# Fitting a helical minibinder to a bacterial PPM-type phosphatase

This site on a bacterial PPM-type phosphatase domain poses a mixed chemical problem. Loops rich in proline, leucine and isoleucine lie between exposed arginines and a cluster of acidic residues, so a binder must cover greasy surface while accommodating both kinds of charge. All structures and binding effects here come from computation rather than experiment.

Target sequence: MRLSAAHLTRPKVGEVENGDGVLVRREGPYTLLAVVDALGHGPAAAQASAEALRCLGQVALSSSVASVAEALHVALKHGRGAAAMLAVFDGHTLHCAGVGNVELRTVGTRVPVLPTPGILGQSFRTLRTLSTPLVVGDRVALFSDGLSFRVDLEQVRTQSPDMACAFLLERFGRTTDDATVLVADVEPS

Starting minibinder, 67 residues: MKKKEFKKIKKKKLKEEDLKELEEMLEQFIKDFKFLKKQGASGEELEDFIKKFIRNLKRFIEYIEEQ

Folding the sequences together gives this model.
Amino acid sequence: MRLSAAHLTRPKVGEVENGDGVLVRREGPYTLLAVVDALGHGPAAAQASAEALRCLGQVALSSSVASVAEALHVALKHGRGAAAMLAVFDGHTLHCAGVGNVELRTVGTRVPVLPTPGILGQSFRTLRTLSTPLVVGDRVALFSDGLSFRVDLEQVRTQSPDMACAFLLERFGRTTDDATVLVADVEPS
Amino acid sequence: MKKKEFKKIKKKKLKEEDLKELEEMLEQFIKDFKFLKKQGASGEELEDFIKKFIRNLKRFIEYIEEQ
Repeated sequence: MRLSAAHLTRPKVGEVENGDGVLVRREGPYTLLAVVDALGHGPAAAQASAEALRCLGQVALSSSVASVAEALHVALKHGRGAAAMLAVFDGHTLHCAGVGNVELRTVGTRVPVLPTPGILGQSFRTLRTLSTPLVVGDRVALFSDGLSFRVDLEQVRTQSPDMACAFLLERFGRTTDDATVLVADVEPS
Repeated sequence: MKKKEFKKIKKKKLKEEDLKELEEMLEQFIKDFKFLKKQGASGEELEDFIKKFIRNLKRFIEYIEEQ
């Protein structure tokens, strides 16, 4: 199985710089889905999220999702840190780890990930991970707290990932924060 | 029948394990809040962080109710 993914991000209204980061990256059979929410807003947060994305662009995806989270933790030690949700799909199983308050939700297979309390780059509790086999037709969404916690994936059930991202950001995006959404569908190989 | 089953599930969702998890969340939040103050976070930035923690608590409650 493979993932078909899209994402959208925008800065807080009135700001040019965006403290959120989003990445979809393939390495062999692996696909990384990542959303990063750097603390604060504006240029300093944007620099922290850019540093996070550079790290996530280079880390080995064949390692555990915990190893990806630890690499990100080390990379972010020079600022206020970030929240993130990390999901690595190996072609069958979705391996999830989150720190802070970036959310992951699904349609189809239930993936009840509970983010670990803390701040990447500073400190967090013992990292929670969750590994869940997916099936064709499942949808995975990751989003920063720039979208309402009332996000309803049923409203976009029939839309492509890119149309779903646009709809979710318009309907549930808050103007008072950087806002980011990633939608991925599980497809046959 | 579904309403009765829902009440039973709700009444049993706050176990000792869940209270321990909540305590750990609170301890981490206090640590993080003190860190942000030391880093010079404004009153607005600290208020925003409190709102993020409240959202984490809402997600935690939803998680318990879904188990």

The binder meets the target mainly through its second and third helices. Each variant is built on and compared with the template, the best design so far. Mutations always refer to the binder.

## Helix 2 and the flanking arginines

With Glu21→Arg/Glu24→Gln/Gly40→Pro/Glu45→Tyr, the modelled complex seems far more loosely bound. In the template, Glu21 and Glu45 form salt bridges with the target's Arg128 and Arg80, Glu24 lies against its Arg125, and Gly40 grazes Arg80. The variant cannot be placed reliably, but removing both bridging carboxylates is a plausible cause.

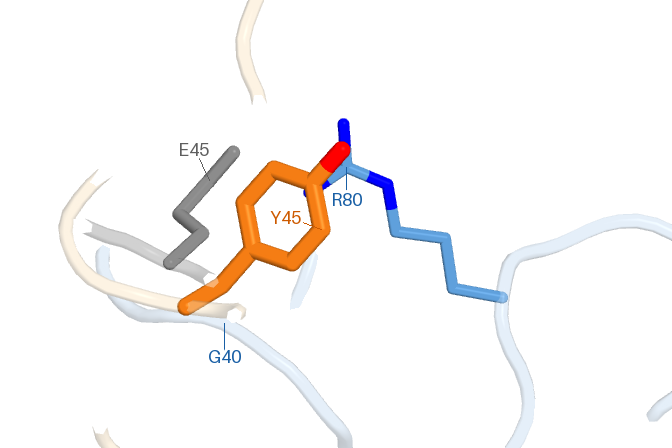
Glu45→Tyr near target Gly40 and Arg80, overlaid on the template, with the old side chain gray, the new one orange and target residues blue. These views use one predicted model apiece and draw its polar contacts as dashes; the discussion ignores those that don't recur across predictions.

Predicted binding after Glu24→Leu/Lys31→Ile/Phe35→Tyr/Phe60→Tyr is much worse than the template's. Leu24 and Tyr60 keep their neighbors, the target's Arg125 and Leu114. Tyr35 adds a hydrogen bond to target Gln122, while Ile31 cannot make the lysine's bond to Ser123. Farther away, binder Arg55 trades its salt bridge with Glu103 for one with Asp145. No single culprit stands out.

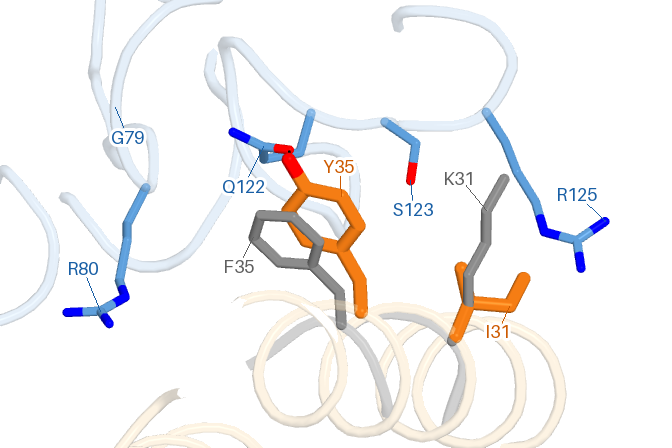
Phe35→Tyr and Lys31→Ile beside target Gln122, Ser123 and Arg125.

Computed binding strength for Glu21→Thr/Glu27→Leu seems far lower than for the template, and no dependable binding mode emerges. Glu27 only brushes the target's Arg125, so suspicion falls on position 21, where a short, neutral threonine cannot replace the salt bridge to Arg128.

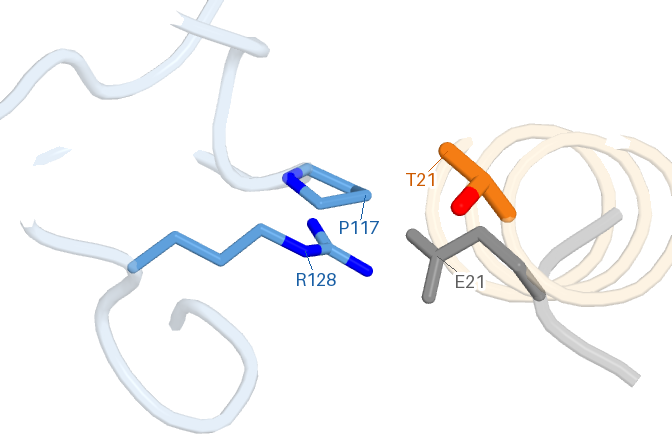
Glu21→Thr near target Pro117 and Arg128.

## The middle of helix 3

Lys58→Met/Arg59→Gln is expected to lower affinity sharply. Met58 rests on the target's Phe149, as the lysine does. Gln59, however, gives up the arginine's hydrogen bond to the backbone of target Val113 and only skims Glu103 and Pro115, perhaps leaving that spot poorly filled. Binder Glu66 also loses its backbone hydrogen bond with Arg110.

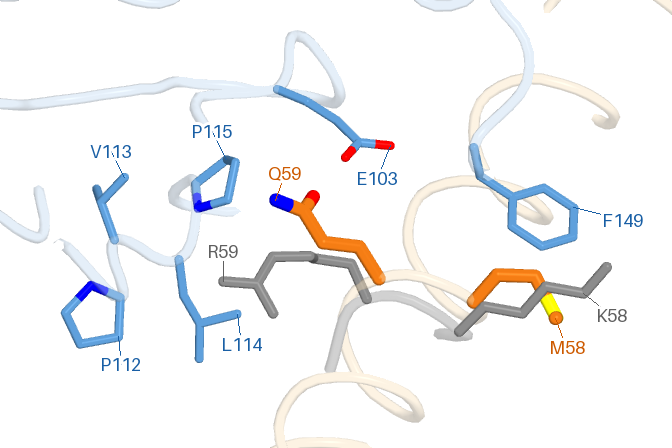
Arg59→Gln and Lys58→Met among target Glu103, Val113, Pro115 and Phe149.

With Asn56→Val/Arg59→Met, the binder is predicted to hold the target more firmly. Val56 keeps the asparagine's contact with target Asn101 and extends it to Gly100. Met59 also forgoes the Val113 bond but, unlike glutamine, settles against Asn101, Glu103 and Pro115. Close nonpolar packing may repay the lost bond, though the credit cannot be divided between the mutations. This variant becomes the template.

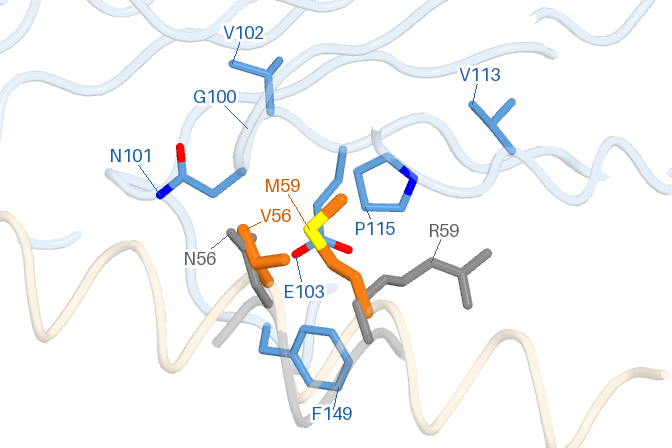
Arg59→Met and Asn56→Val against target Gly100, Asn101, Glu103 and Pro115.

## Around Arg80 and the loop from Pro117 to Arg125

With Lys31→His/Asp48→Ser, the modelled complex seems about as tightly bound, and the template stays. Lys31 now only grazes the target's Ser123, as does histidine, while Ser48 drops a faint contact with target His41. Both positions appear peripheral.

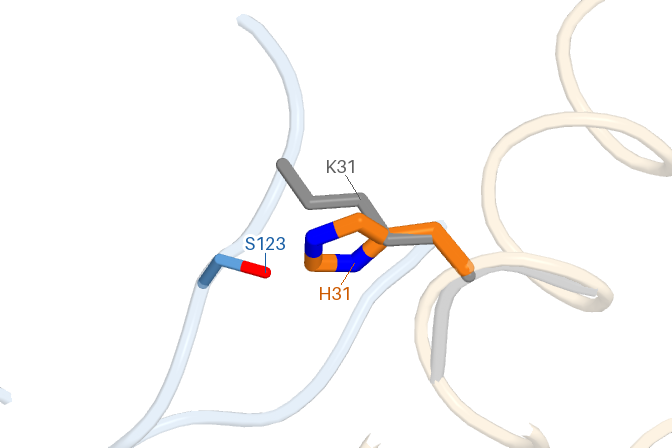
Lys31→His next to target Ser123.

Predicted binding after Gln28→Trp/Glu45→Trp/Phe49→Ile/Arg55→Ser is far worse than the template's, with no trustworthy placement. All the replaced residues are well connected. Gln28 hydrogen-bonds to the target's Ser123, Glu45 pairs with Arg80, Phe49 covers Leu39 and Ile119, and Arg55 bridges to Glu103. Any of these changes could contribute.

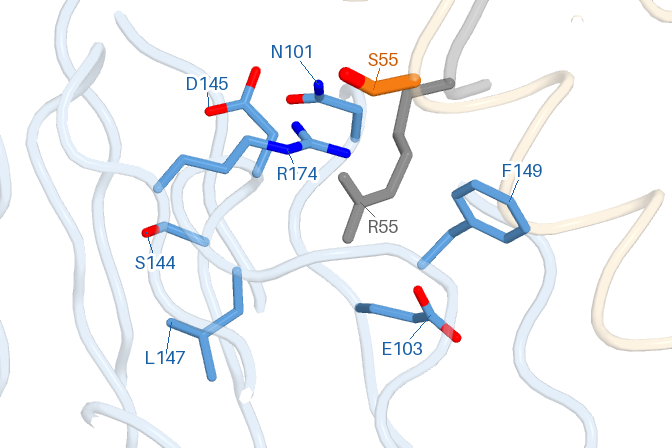
Arg55→Ser amid target Asn101, Glu103, Asp145 and Phe149.

Computed binding strength for Met25→Leu/Glu45→Gln seems much lower than for the template, and the binding mode is again uncertain. The chemical changes are modest: branched leucine may fit target Pro117 less well than flexible methionine, and glutamine keeps glutamate's shape without the charge that attracts Arg80.

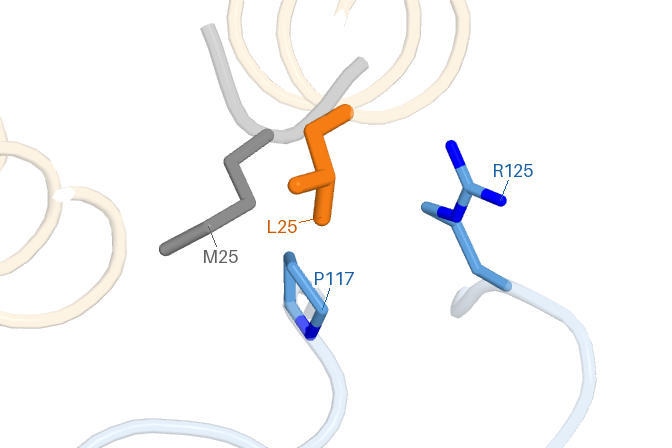
Met25→Leu near target Pro117 and Arg125.

Phe35→Tyr/Glu66→Arg is expected to leave affinity essentially intact, so neither mutation is kept. Tyr35 retains the ring's contact with the target's Gln122 and adds a hydrogen bond. Arg66 makes a backbone hydrogen bond with target Arg110, which Glu66 hardly reaches in this template. Such bonds may gain little over bonding to water.

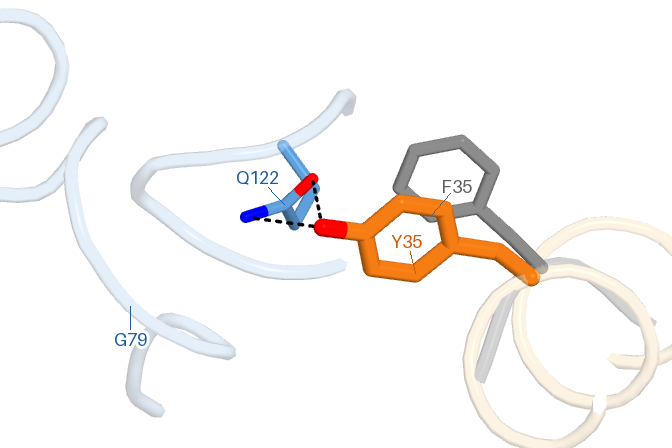
Phe35→Tyr beside target Gly79 and Gln122.

With Glu24→Leu/Glu44→Asp, the binder is predicted to hold the target about as firmly, and the template stands. Leucine lies along the target's Arg125 just as glutamate does, suggesting that this contact needs no negative charge. The shorter Asp44 loses only glancing contacts with target Lys12 and His41.

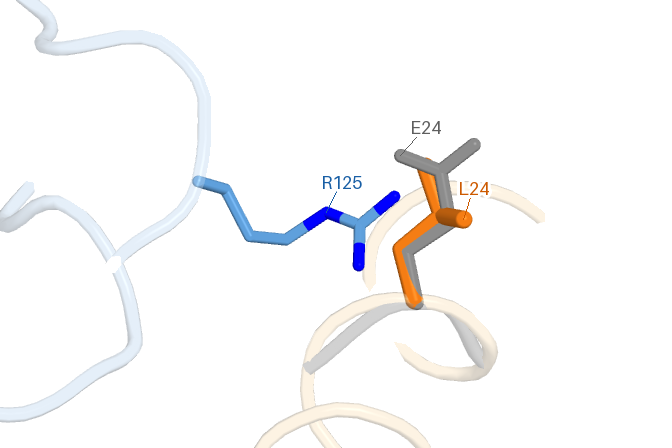
Glu24→Leu alongside target Arg125.

## The surface around Asn101

With Phe35→Tyr/Val56→Thr/Met59→Ser/Glu66→Gln, the modelled complex seems far more loosely bound. Tyr35 again bonds to the target's Gln122, and position 66 stays marginal. Thr56 keeps only a light touch on target Asn101, while Ser59 abandons methionine's packing against Asn101, Glu103 and Pro115. Hollowing out this patch is the likeliest explanation.

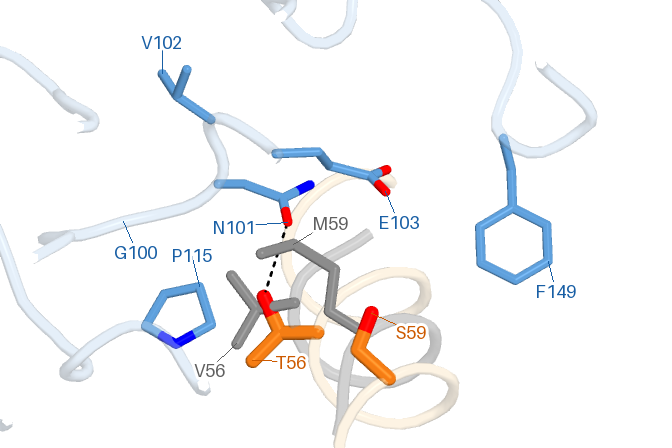
Met59→Ser and Val56→Thr near target Asn101, Glu103 and Pro115.

Predicted binding after Gln28→Trp/Asp32→Thr/Val56→Tyr/Gln67→Glu is worse than the template's. Trp28 preserves glutamine's contacts and Glu67 remains at the fringe, but Thr32 draws back from the target's Ile119. Tyr56 leaves target Gly100 and Asn101 for Leu114, Pro115 and Pro117, hydrogen-bonding to Arg128 and the Pro115 backbone. Its bulk may shift the binder, whose Glu24 and Phe35 lose their contacts.

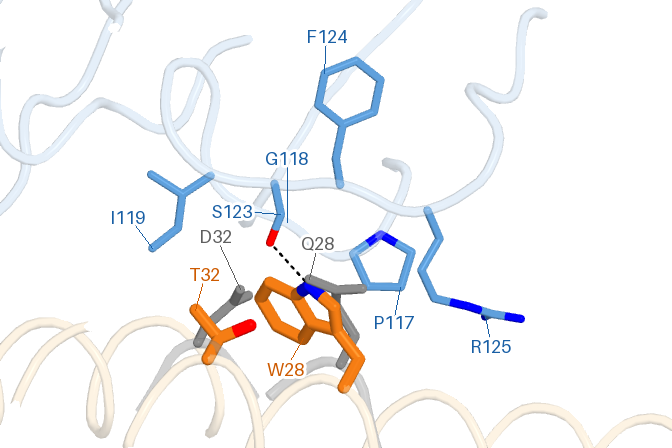
Gln28→Trp and Asp32→Thr along target Pro117, Ile119, Ser123 and Arg125.

Computed binding strength for Glu24→Gln/Asp32→Asn/Arg55→Leu/Val56→Ser seems level with the template, which is retained. Leu55 still lies against the target's Asn101, Asp145 and Phe149. It loses the Glu103 salt bridge and a bond to the Leu147 backbone, but also removes a positive charge near Arg174. Ser56 loosens its contact with Gly100 and Asn101, while Gln24 stays on Arg125. Asn32 adds hydrogen bonds to target Gln122 and Ser123, so gains may be offsetting losses.

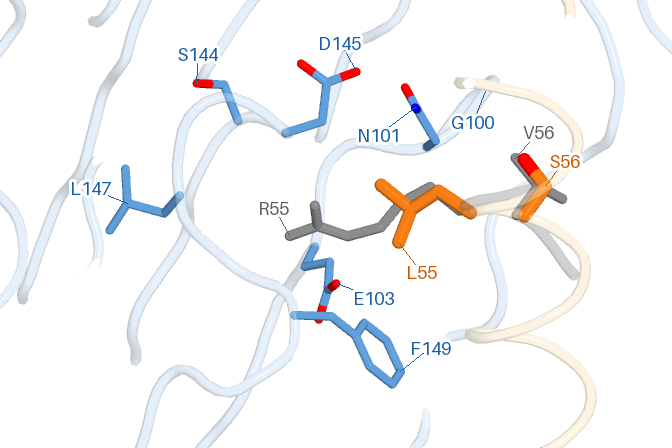
Arg55→Leu and Val56→Ser near target Asn101, Glu103, Asp145 and Phe149.

## Across both helices

Glu24→Phe/Gln28→Met/Phe49→Met/Phe60→Tyr is expected to lower affinity greatly. Phe24 and Tyr60 gain contacts with the target's Pro117 and Arg128, respectively. But Met28 trades the Ser123 hydrogen bond and glutamine's broad packing for Ile119 alone, and Met49 lets go of Leu39 and Ile119. Binder Asp32, Phe35 and Leu36 lose contacts too, suggesting that this side of the interface has shifted.

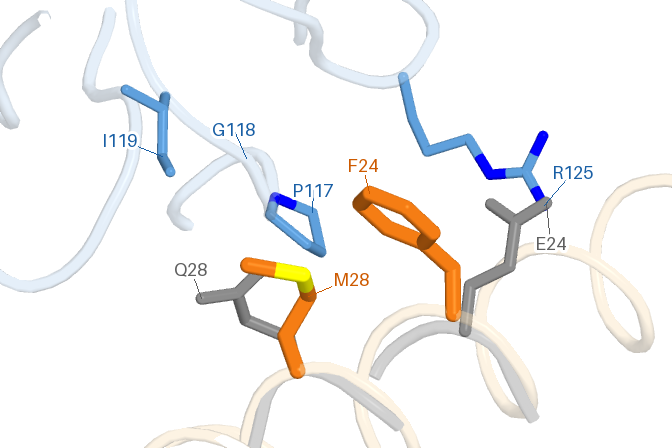
Gln28→Met and Glu24→Phe near target Pro117, Ile119 and Arg125, with the old binder overlaid on the new pose.

With Phe35→Glu/Ala41→Glu/Glu45→Lys/Asp48→Glu, the binder is predicted to hold the target much less firmly, and its position is unresolved. Ala41 and Asp48 make only light contacts in the template. The more likely problems are losing the ring against target Gln122 and putting a positive lysine where glutamate pairs with Arg80.

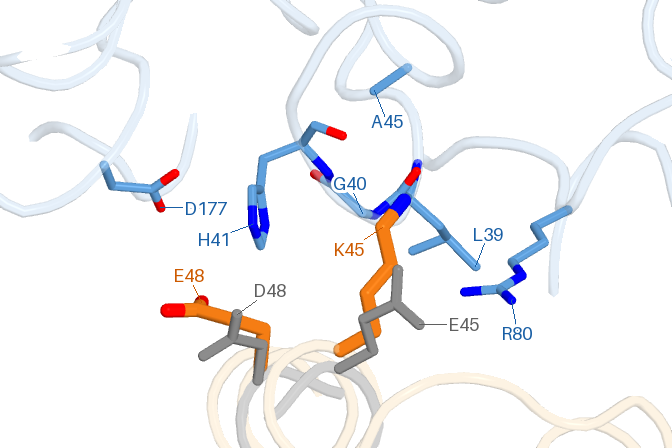
Glu45→Lys and Asp48→Glu near target His41 and Arg80, overlaid on the template.

With Glu21→Asp/Met25→Phe/Arg55→Leu/Tyr63→Trp, the modelled complex seems far looser, with no credible arrangement. Leu55 was tolerated earlier, which points toward the other mutations. Aspartate may be too short to reach the target's Arg128, while larger side chains at 25 and 63 may crowd Pro117 or the Pro112 and Leu114 surface.

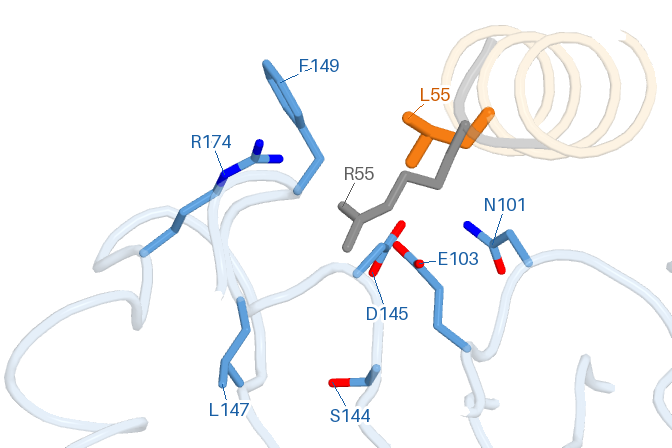
Arg55→Leu among target Asn101, Glu103, Asp145 and Phe149.

Predicted binding after Glu24→Tyr/Val56→Ile is on par with the template's, and neither mutation is carried forward. Tyr24 takes over the contact with the target's Arg125, although binder Gln28 loses its own. Ile56 meets the same Gly100 and Asn101 as valine, so its extra carbon apparently adds little.

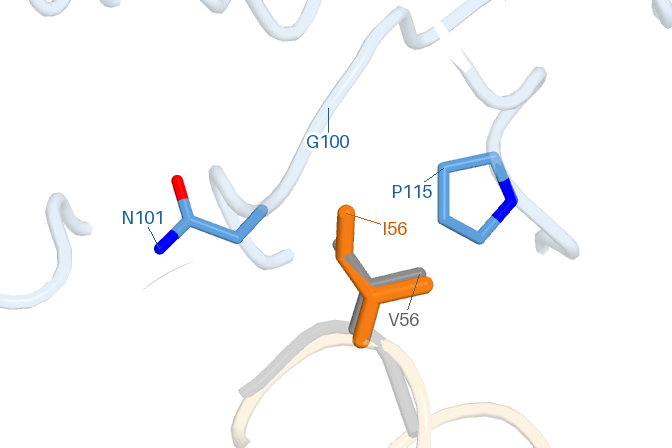
Val56→Ile near target Gly100, Asn101 and Pro115.

Computed binding strength for Ile30→Asn/Ala41→Phe/Lys58→Leu/Glu62→Arg seems higher than for the template. Position 30 stays off the interface. Where alanine only grazes the target's Arg80, Phe41 lies against both Arg80 and Leu39, and binder Leu36 moves from Arg80 to Ile119. Leu58 offers target Phe149 a nonpolar partner in place of lysine. Arg62 keeps glutamate's contact with Phe149 and reaches target Arg105, despite their like charges. Added packing may explain the gain, but no mutation is isolated. This variant becomes the template.

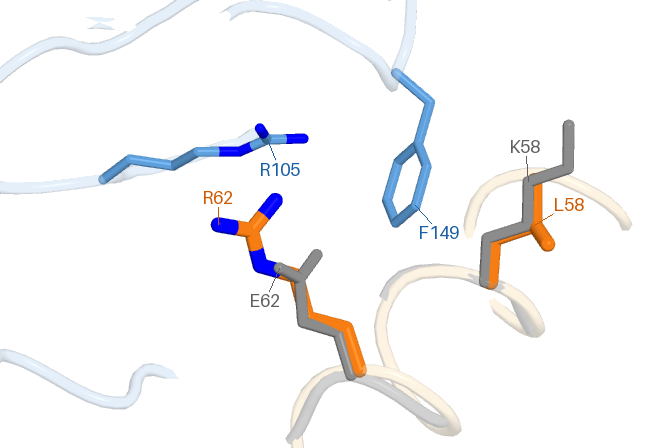
Glu62→Arg and Lys58→Leu beside target Arg105 and Phe149.

## The whole interface

That last template is the best design overall, with a confidently modelled interface and better predicted binding than the start. It carries Ile30→Asn/Ala41→Phe/Asn56→Val/Lys58→Leu/Arg59→Met/Glu62→Arg.

Final sequence: MKKKEFKKIKKKKLKEEDLKELEEMLEQFNKDFKFLKKQGFSGEELEDFIKKFIRVLLMFIRYIEEQ

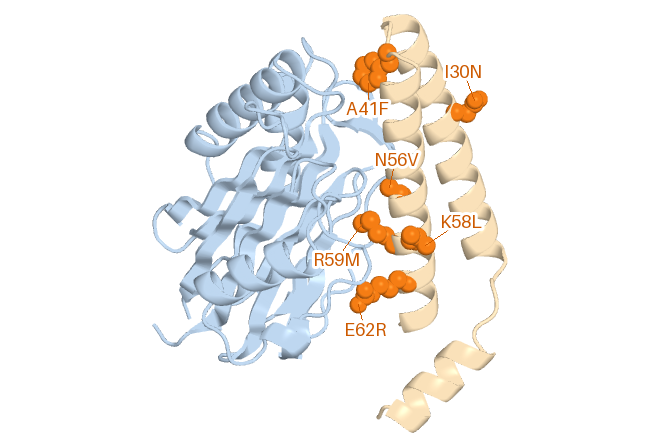
The final complex, with the target pale blue, the binder pale orange and side chains that differ from the start as orange spheres.

The predictions favor a largely nonpolar binder face flanked by glutamates at 21 and 45, opposite the target's Arg128 and Arg80. Every variant altering either glutamate fares far worse, although each carries other mutations too.

Between them, the favored binder has Met25 on the target's Pro117, Gln28 bonded to Ser123, and phenylalanines at 41 and 49 over Leu39. Methionine at 59 fills the surface by target Asn101 and Pro115, with valine or isoleucine beside it at 56 and leucine at 58 against Phe149. Binder Lys52 pairs with the acidic Asp37 and Asp145, while Phe60 and Tyr63 cover Leu114, though these roles are not tested separately.

Position 24 accepts varied side chains, and 55 can take leucine, at least in combination. The predictions argue against removing the flanking negative charges, placing a shorter polar residue at 59, or giving up the aromatic ring at 49. Extra hydrogen bonds at the rim bring no clear predicted gain, whereas both improved variants add close nonpolar packing.